The binder covered a largely nonpolar patch of hydroxymethylglutaryl-CoA reductase from Thermotogales, where the start of the chain, a short stretch of helix and neighboring loops came together. The target sequence may represent a single domain of the enzyme.

Target sequence: MILPDGVAKKLVKSISQDDEGLKFELTNPLMNVTIRGMERISIDENPIDKKNVILRFENMEKDLGKIEDEGGMKFKVGSTVEVVLRGWKIDSGDHTMKFTILTKEFGRIDMKVPLKI

Starting minibinder, 82 residues: SQEELDAANMEELERAQVEIIKAIFRFLNDPDPSEELEEEVKSKRRAFLAAYEKVKGLGDPRVDNIAEVVGFLLELVEKKKQ

A model of the two together, with the target as the first chain:
Amino acid sequence: MILPDGVAKKLVKSISQDDEGLKFELTNPLMNVTIRGMERISIDENPIDKKNVILRFENMEKDLGKIEDEGGMKFKVGSTVEVVLRGWKIDSGDHTMKFTILTKEFGRIDMKVPLKI
Amino acid sequence: SQEELDAANMEELERAQVEIIKAIFRFLNDPDPSEELEEEVKSKRRAFLAAYEKVKGLGDPRVDNIAEVVGFLLELVEKKKQ
């Protein structure tokens, strides 16, 4: 299912980039979910290799493949996860990020997030 | 036991939350939502409220959080109808 724009604005916060790559924060605005994976990650239709996707929360860091192998991770309502796209840099201006989160509770959630750098 | 009943009622609320969220998302994502989509939201809202009534007095903070989130999503539905 597709995440509505009004909800997507509450999900993605804080966008920045540095030598490590492009970074953004996800804050869960809905309900507790189990994230089983992420797919079809792209910026302006340019796909991002899943091996370059790192999830950071609290004092822990896990790549996306490890989360999938471990059977998922809990993402509590109101909590925040930092996503790092290693090696990815984008120009100033308006961009569109797309990705799919695989959840136990809702299945696939497709997201289309406007980014402004 | 009362604890078992309270747990079952909380599970019912959580299932009803998933179902109303799905109906709301279908409504919000349609550029010109049909009467069927609007009726689906109304139907799931009724089921959610019935489940909420069974647990609203428990003092469980999950109940308040669920109600707040569903309330926010229903406001988006009302704004779209304007």
């Amino acid at each position: 299912m597709i995440l509505p724009d009004g909800v997507a604005k509450k999900l993605v916060k804080s966008i920045s980039q540095d030598d490590e790559g492009l970074k953004f924060e996800l804050t869960n605005p809905l309900m507790n979910v189990t994230i089983r994976g992420m797919e079809r990650i792209s910026i302006d239709e340019n796909p991002i290799d899943k091996k370059n996707v790192i999830l950071r929360f609290e004092n822990m860091e896990k790549d996306l493949g490890k989360i999938e192998d471990e059977g998922g991770m809990k993402f509590k309502v109101g909590s925040t996860v930092e996503v790092v796209l290693r090696g990815w840099k984008i120009d100033s201006g308006d961009h569109t990020m797309k990705f799919t989160i695989l959840t136990k509770e809702f299945g696939r959630i497709d997201m289309k997030v406007p980014l402004k750098i | 036991s009362q604890e078992e009943l309270d747990a079952a009622n909380m599970e019912e609320l959580e299932r009803a939350q998933v179902e109303i969220i799905k109906a709301i998302f279908r409504f919000l994502n349609d550029p010109d939502p049909s009467e069927e989509l609007e009726e689906e939201v109304k139907s799931k809202r009724r089921a959610f409220l019935a489940a909420y009534e069974k647990v609203k007095g428990l003092g469980d903070p999950r109940v308040d959080n669920i109600a707040e989130v569903v309330g926010f999503l229903l406001e988006l539905v009302e704004k779209k109808k304007q």

All structures and changes in binding described here were computational predictions, not measurements.

On the target, M1, I2, L3 and P4 formed a loop leading into the helix that carried G6, V7 and K10. Another loop supplied P29, L30 and M31, and a further one E105 and F106. The binder laid its first helix across this surface, while its third helix met target K10 and L30. Each variant was made from, and compared with, the best design up to that point, called the working design.

## Variant 1: F25S

F25S replaced a phenylalanine in the binder's first helix that rested against target M1, L3, P4, V7 and L30. The prediction was that binding would weaken greatly if this mutation were introduced. No reliable bound arrangement emerged, and the starting design was kept. A small polar serine probably could not cover the nonpolar surface that the ring had occupied.

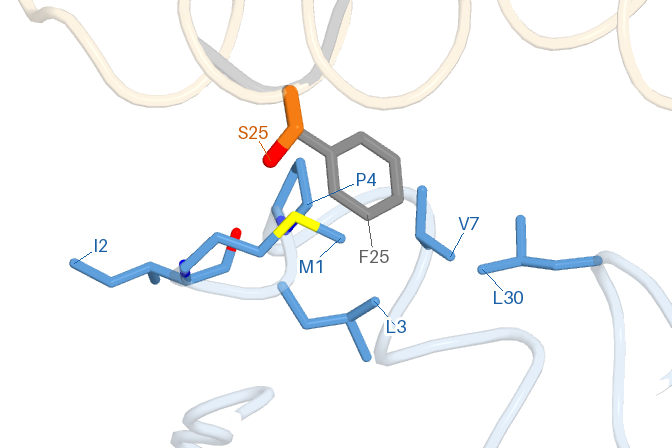
F25S overlaid on the earlier pose near target M1, I2, L3, P4, V7 and L30, with the old side chain in gray, the new one in orange and target residues in blue. These views use one predicted model apiece and draw its polar contacts as dashes; the text counts only contacts that most of the models share.

## Variant 2: F25R

F25R put arginine in place of the same ring, between the target's opening loop and L30. In the model, it appeared to impair binding severely, and it was not retained. The binder could not be placed with confidence. Arginine had the reach that serine lacked, which suggested that size alone was insufficient in such nonpolar surroundings.

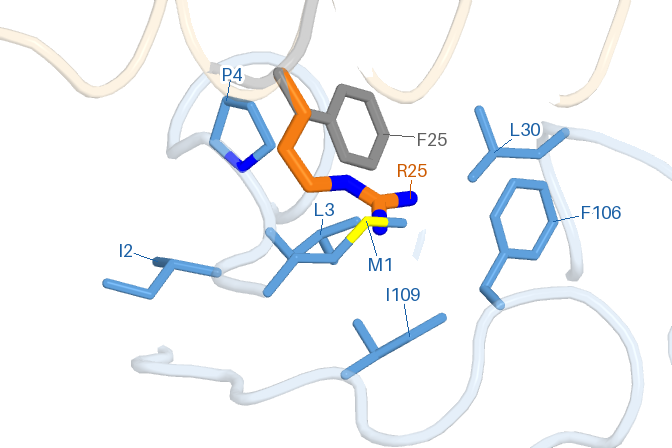
F25R overlaid on the earlier pose, with target M1, I2, L3, P4, L30, F106 and I109.

## Variant 3: E40D

E40D shortened an acidic side chain in the binder's second helix that had no persistent contact with the target. As far as predicted binding went, the mutation was neutral, and the working design stayed the same. The aspartate also lay outside the interface and preserved the charge, so the target presumably encountered much the same surface.

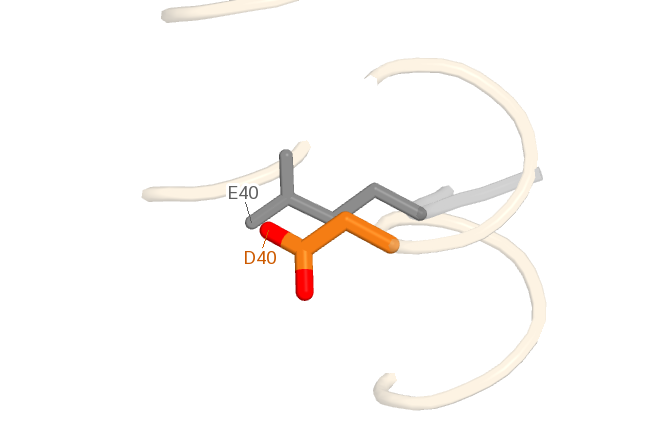
E40D, with no target residue near enough to be shown.

## Variant 4: F25K+N29D

F25K+N29D placed opposite charges one turn apart in the first helix. Binder F25 had covered the nonpolar cluster around target L3, while N29 had leaned on target I2 and hydrogen-bonded to its backbone. The computed effect on binding was strongly detrimental, and the pair was dropped. No dependable complex was obtained. Loss of the ring, loss of the amide or both could have been responsible.

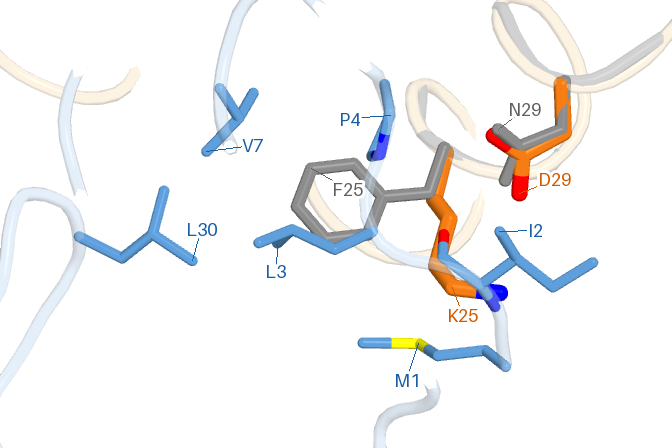
F25K+N29D overlaid on the earlier pose, beside target M1, I2, L3, P4, V7 and L30.

## Variant 5: K22H+V69S

K22H+V69S altered a first-helix lysine that lay against target M1 and F106, and a third-helix valine that touched target L30. The pair left the binder's predicted hold looser than that of the working design and was set aside. Binder H22 kept the lysine's partners, and S69 stayed against target L30 while adding a hydrogen bond to its backbone. Binder F25, however, lost contact with target V7 and L30. That loss may have outweighed the new bond, although neither mutation could be singled out as the cause.

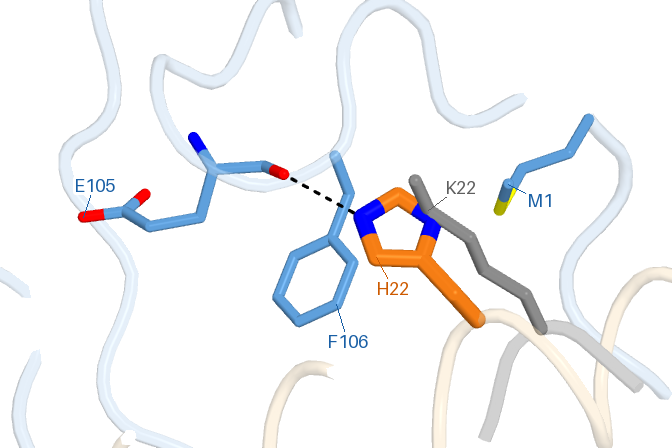
K22H beside target M1, E105 and F106.

## Variant 6: N29W

N29W exchanged the binder's small amide, bonded to the backbone of target I2, for a bulky indole. If this mutation were made, binding was expected to weaken sharply, so asparagine stayed. The model found no convincing placement for the variant. Tryptophan can donate a hydrogen bond, but probably could not do so from the position that asparagine had reached.

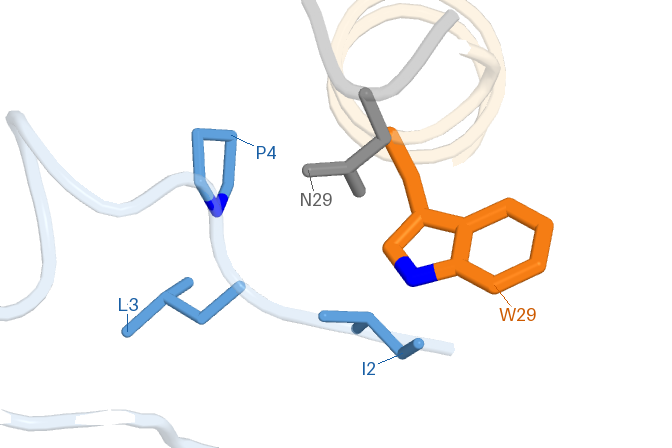
N29W beside target I2, L3 and P4.

## Variant 7: L28V+V69M

L28V+V69M shortened the first-helix residue touching target P4 and lengthened the third-helix residue touching target L30. The pair appeared to have essentially no effect on modelled binding and was not carried forward. Binder V28 still met P4, and M69 reached target P29 as well as L30. Both sites seemed to tolerate these nonpolar exchanges, though small opposing effects might have cancelled.

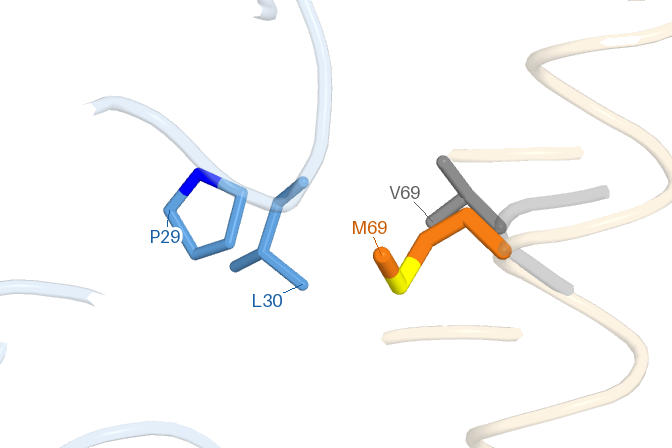
V69M beside target P29 and L30.

## Variant 8: N29E

N29E substituted a longer, acidic side chain for the binder asparagine that engaged target I2. As far as computed binding went, it was highly detrimental, and the working design was unchanged. There was no trustworthy pose to inspect. A charged glutamate cannot donate a hydrogen bond as an amide can, and its extra length may also have fitted poorly against the target backbone.

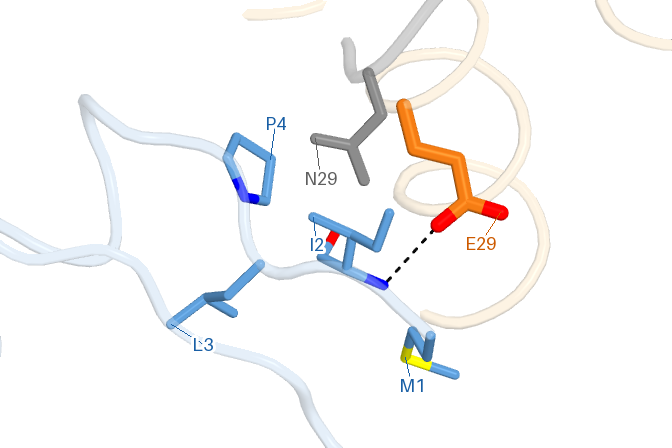
N29E beside target M1, I2, L3 and P4.

## Variant 9: L28D+F72W

L28D+F72W introduced an acid where the binder's first helix touched target P4, and enlarged a third-helix ring that had rested on target K10. The predicted effect on binding was strongly favorable, and both mutations entered the working design. Binder D28 remained against P4, while W72 spread across target V7, K10, P29 and L30. The larger indole thus bridged the target's helix and an adjacent loop. This was a plausible source of the gain, but its contribution was not separated from that of L28D.

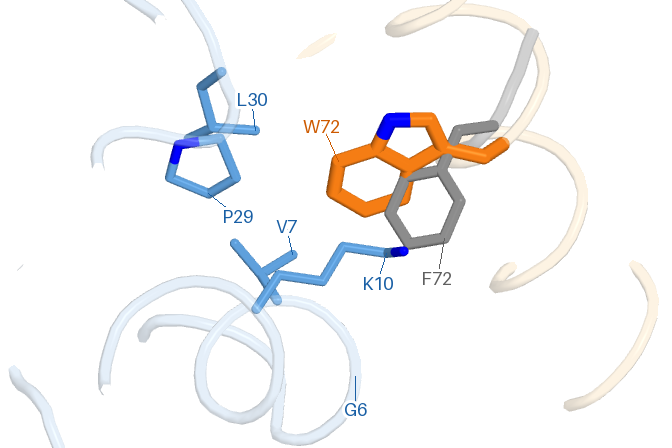
F72W among target G6, V7, K10, P29 and L30.

## Variant 10: V18L

V18L extended a first-helix side chain that sat against target M31 and F106. It left the binder's modelled hold tighter and joined L28D+F72W in the working design. The leucine kept both partners and also reached target E105. Nearby, binder Q17 gained a hydrogen bond to the backbone of target L30, and binder K22 gained one to the backbone of target E105 while leaving M1. The longer side chain probably filled the space between the loops more fully and helped its polar neighbors settle against them.

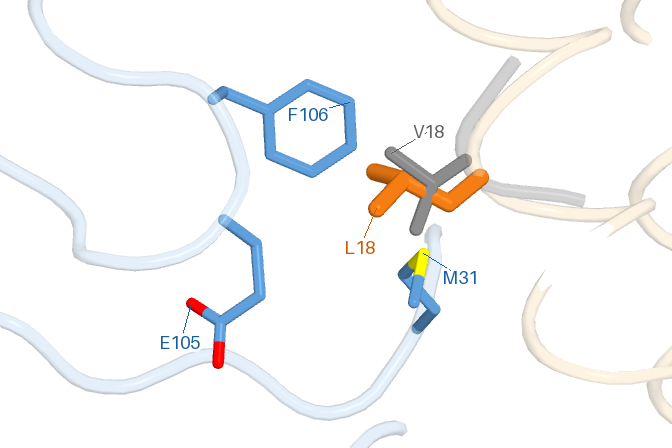
V18L beside target M31, E105 and F106.

## Variant 11: Q17K+V69L

Q17K+V69L changed two binder residues around target L30. Q17 had bonded to its backbone and touched target M31, while V69 had rested against L30 from the third helix. If both were introduced, binding was predicted to fall steeply, and neither was kept. In a shifted pose, binder K17 bonded to the backbone of target P29, and L69 met target V7, K10, P29 and L30. Binder L18 and I21 lost target F106, and K22 lost its bond to E105. The new contacts apparently did not compensate for disturbing the first helix.

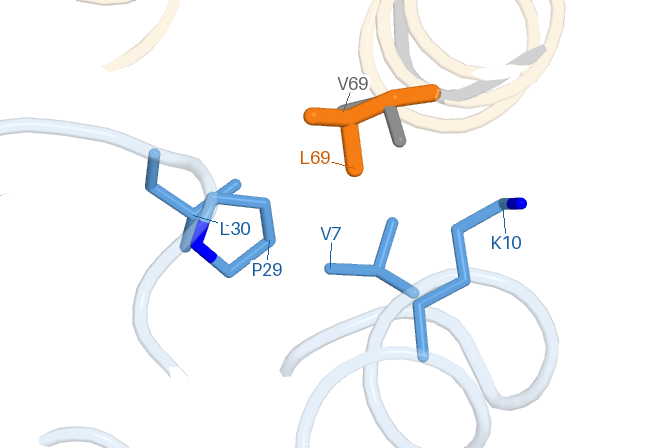
V69L near target V7, K10, P29 and L30, with the earlier binder overlaid on the new pose.

## Variant 12: Q17F+W72F

Q17F+W72F removed the binder amide bonded to target L30 and reduced the indole spanning target V7, K10 and L30 to a phenyl ring. Together they appeared to impair predicted binding greatly, and the working design stood. The binder moved, with F17 against target L30, M31 and F106, and F72 against G6 and V7. Binder R62 reached target V77, but L18 and I21 both left target M31. The missing hydrogen bond and the lost bridge between helix and loop may each have contributed.

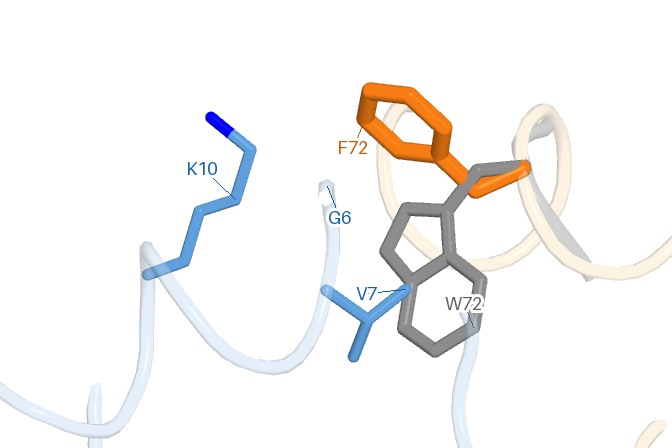
W72F near target G6, V7 and K10, with the earlier binder overlaid on the new pose.

## Variant 13: F25Q+W72H

F25Q+W72H put more polar residues in place of the two binder rings that shared target V7 and L30. For modelled binding, the combination was very detrimental, and it was discarded. The pose changed, leaving binder Q25 against target M1 and F106, with a hydrogen bond to the latter's backbone, and H72 against target G6 and V7. Neither reached L30, and binder Q17 lost its bond there. New hydrogen bonds seemed a poor substitute for the broad aromatic packing.

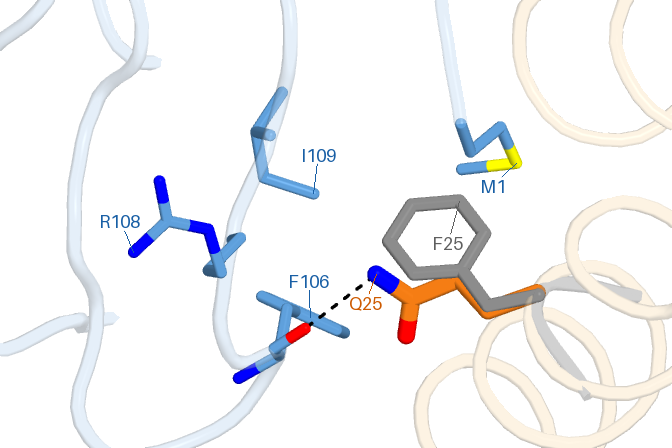
F25Q near target M1, F106, R108 and I109, with the earlier binder overlaid on the new pose.

## Variant 14: N29E

N29E was now made in the design carrying V18L+L28D+F72W, where the asparagine still bonded to the backbone of target I2. Its computed effect on binding was again severely detrimental, and N29 was retained. No well-defined complex emerged. The gains elsewhere apparently had not made the amide dispensable.

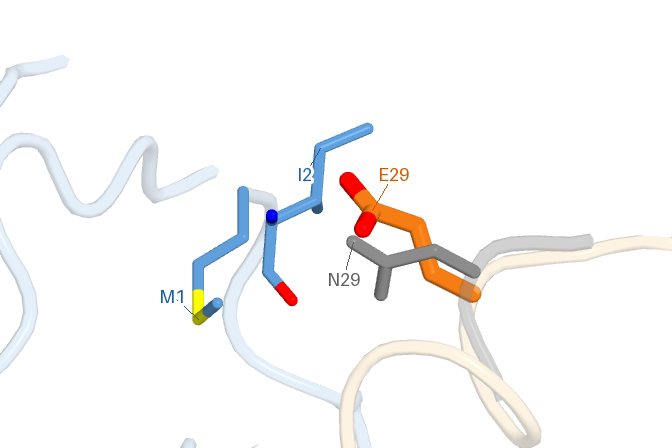
N29E overlaid on the earlier pose, beside target M1 and I2.

## Variant 15: A7E

A7E added a negative charge early in the binder's first helix, at a site with no lasting target contact. It left the predicted hold about as it was and was not adopted. The glutamate did not engage the target either, which probably explained the indifference.

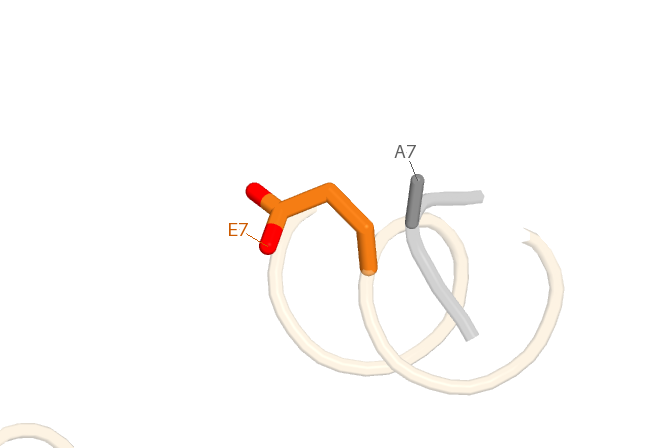
A7E, with no target residue close enough to appear.

## Variant 16: K22Y+N29Y

K22Y+N29Y placed tyrosines at two first-helix sites. K22 had touched target F106 and bonded to the backbone of E105, and N29 had bonded to that of target I2. If the pair were introduced, binding was expected to become much weaker, so the working design was kept. In the rearranged complex both tyrosines met target F106, Y22 also touched M31, and neither backbone bond survived. Binder Q17 lost its contacts too. The outcome resembled those of the other N29 replacements, though K22Y may have added to it.

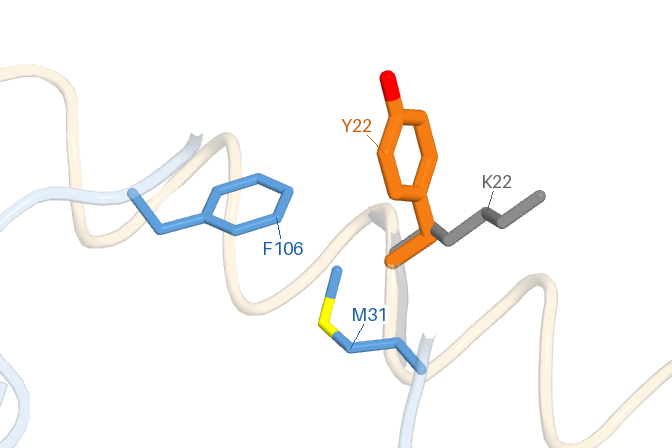
K22Y near target M31 and F106, with the earlier binder overlaid on the new pose.

## Variant 17: N29D+W72F

N29D+W72F converted the binder amide at target I2 into an acid and shrank the ring lying over target V7, K10 and L30. The pair appeared to impair computed binding profoundly and was not taken up. The binder had no reliable placement. Aspartate matches asparagine in size but lacks its hydrogen-bond donor, a possible explanation that could not be disentangled from the loss of the indole.

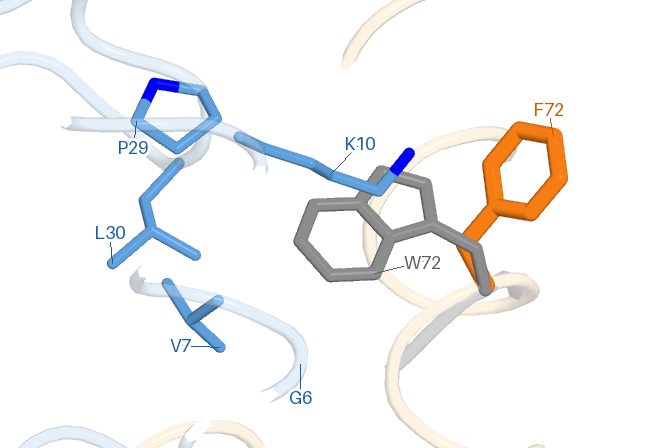
W72F overlaid on the earlier pose, among target G6, V7, K10, P29 and L30.

## The resulting design

The best design overall was variant 10, carrying V18L+L28D+F72W. It was predicted to bind far better than the starting design, and its interface was modelled with confidence.

Final sequence: SQEELDAANMEELERAQLEIIKAIFRFDNDPDPSEELEEEVKSKRRAFLAAYEKVKGLGDPRVDNIAEVVGWLLELVEKKKQ

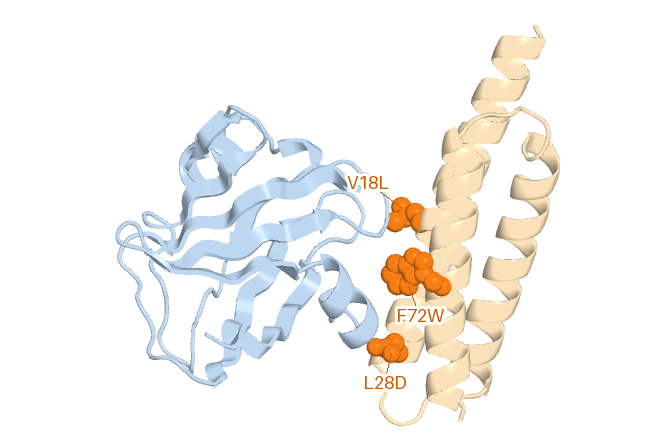
The whole final complex, with the target in pale blue, the binder in pale orange and the side chains of V18L+L28D+F72W as orange spheres.

## What the target wanted from a binder

The predictions favored broad nonpolar packing bordered by hydrogen bonds to the backbone of the target's loops. The clearest preferences were for phenylalanine at binder position 25, over the target's opening residues and L30, and asparagine at position 29, against target I2. Every variant that changed either was predicted to bind much more weakly.

Leucine was preferred to valine at binder position 18, where it joined I21 against target M31 and F106. Tryptophan at position 72, bridging the target's helix and L30, was favored together with aspartate at position 28. Binder Q17 and K22 supplied further backbone bonds, and V69 and L73 gave nonpolar cover to target L30. Positions 17, 22, 28, 69 and 72 were changed only in pairs, and 21 and 73 not at all, so their individual needs were less certain.

The predictions argued against polar or charged residues at position 25, acids or bulky rings at position 29, and combinations that gained contacts by displacing the first helix from its seat on target M31 and F106. The mutations outside the interface, at binder positions 7 and 40, offered no predicted benefit.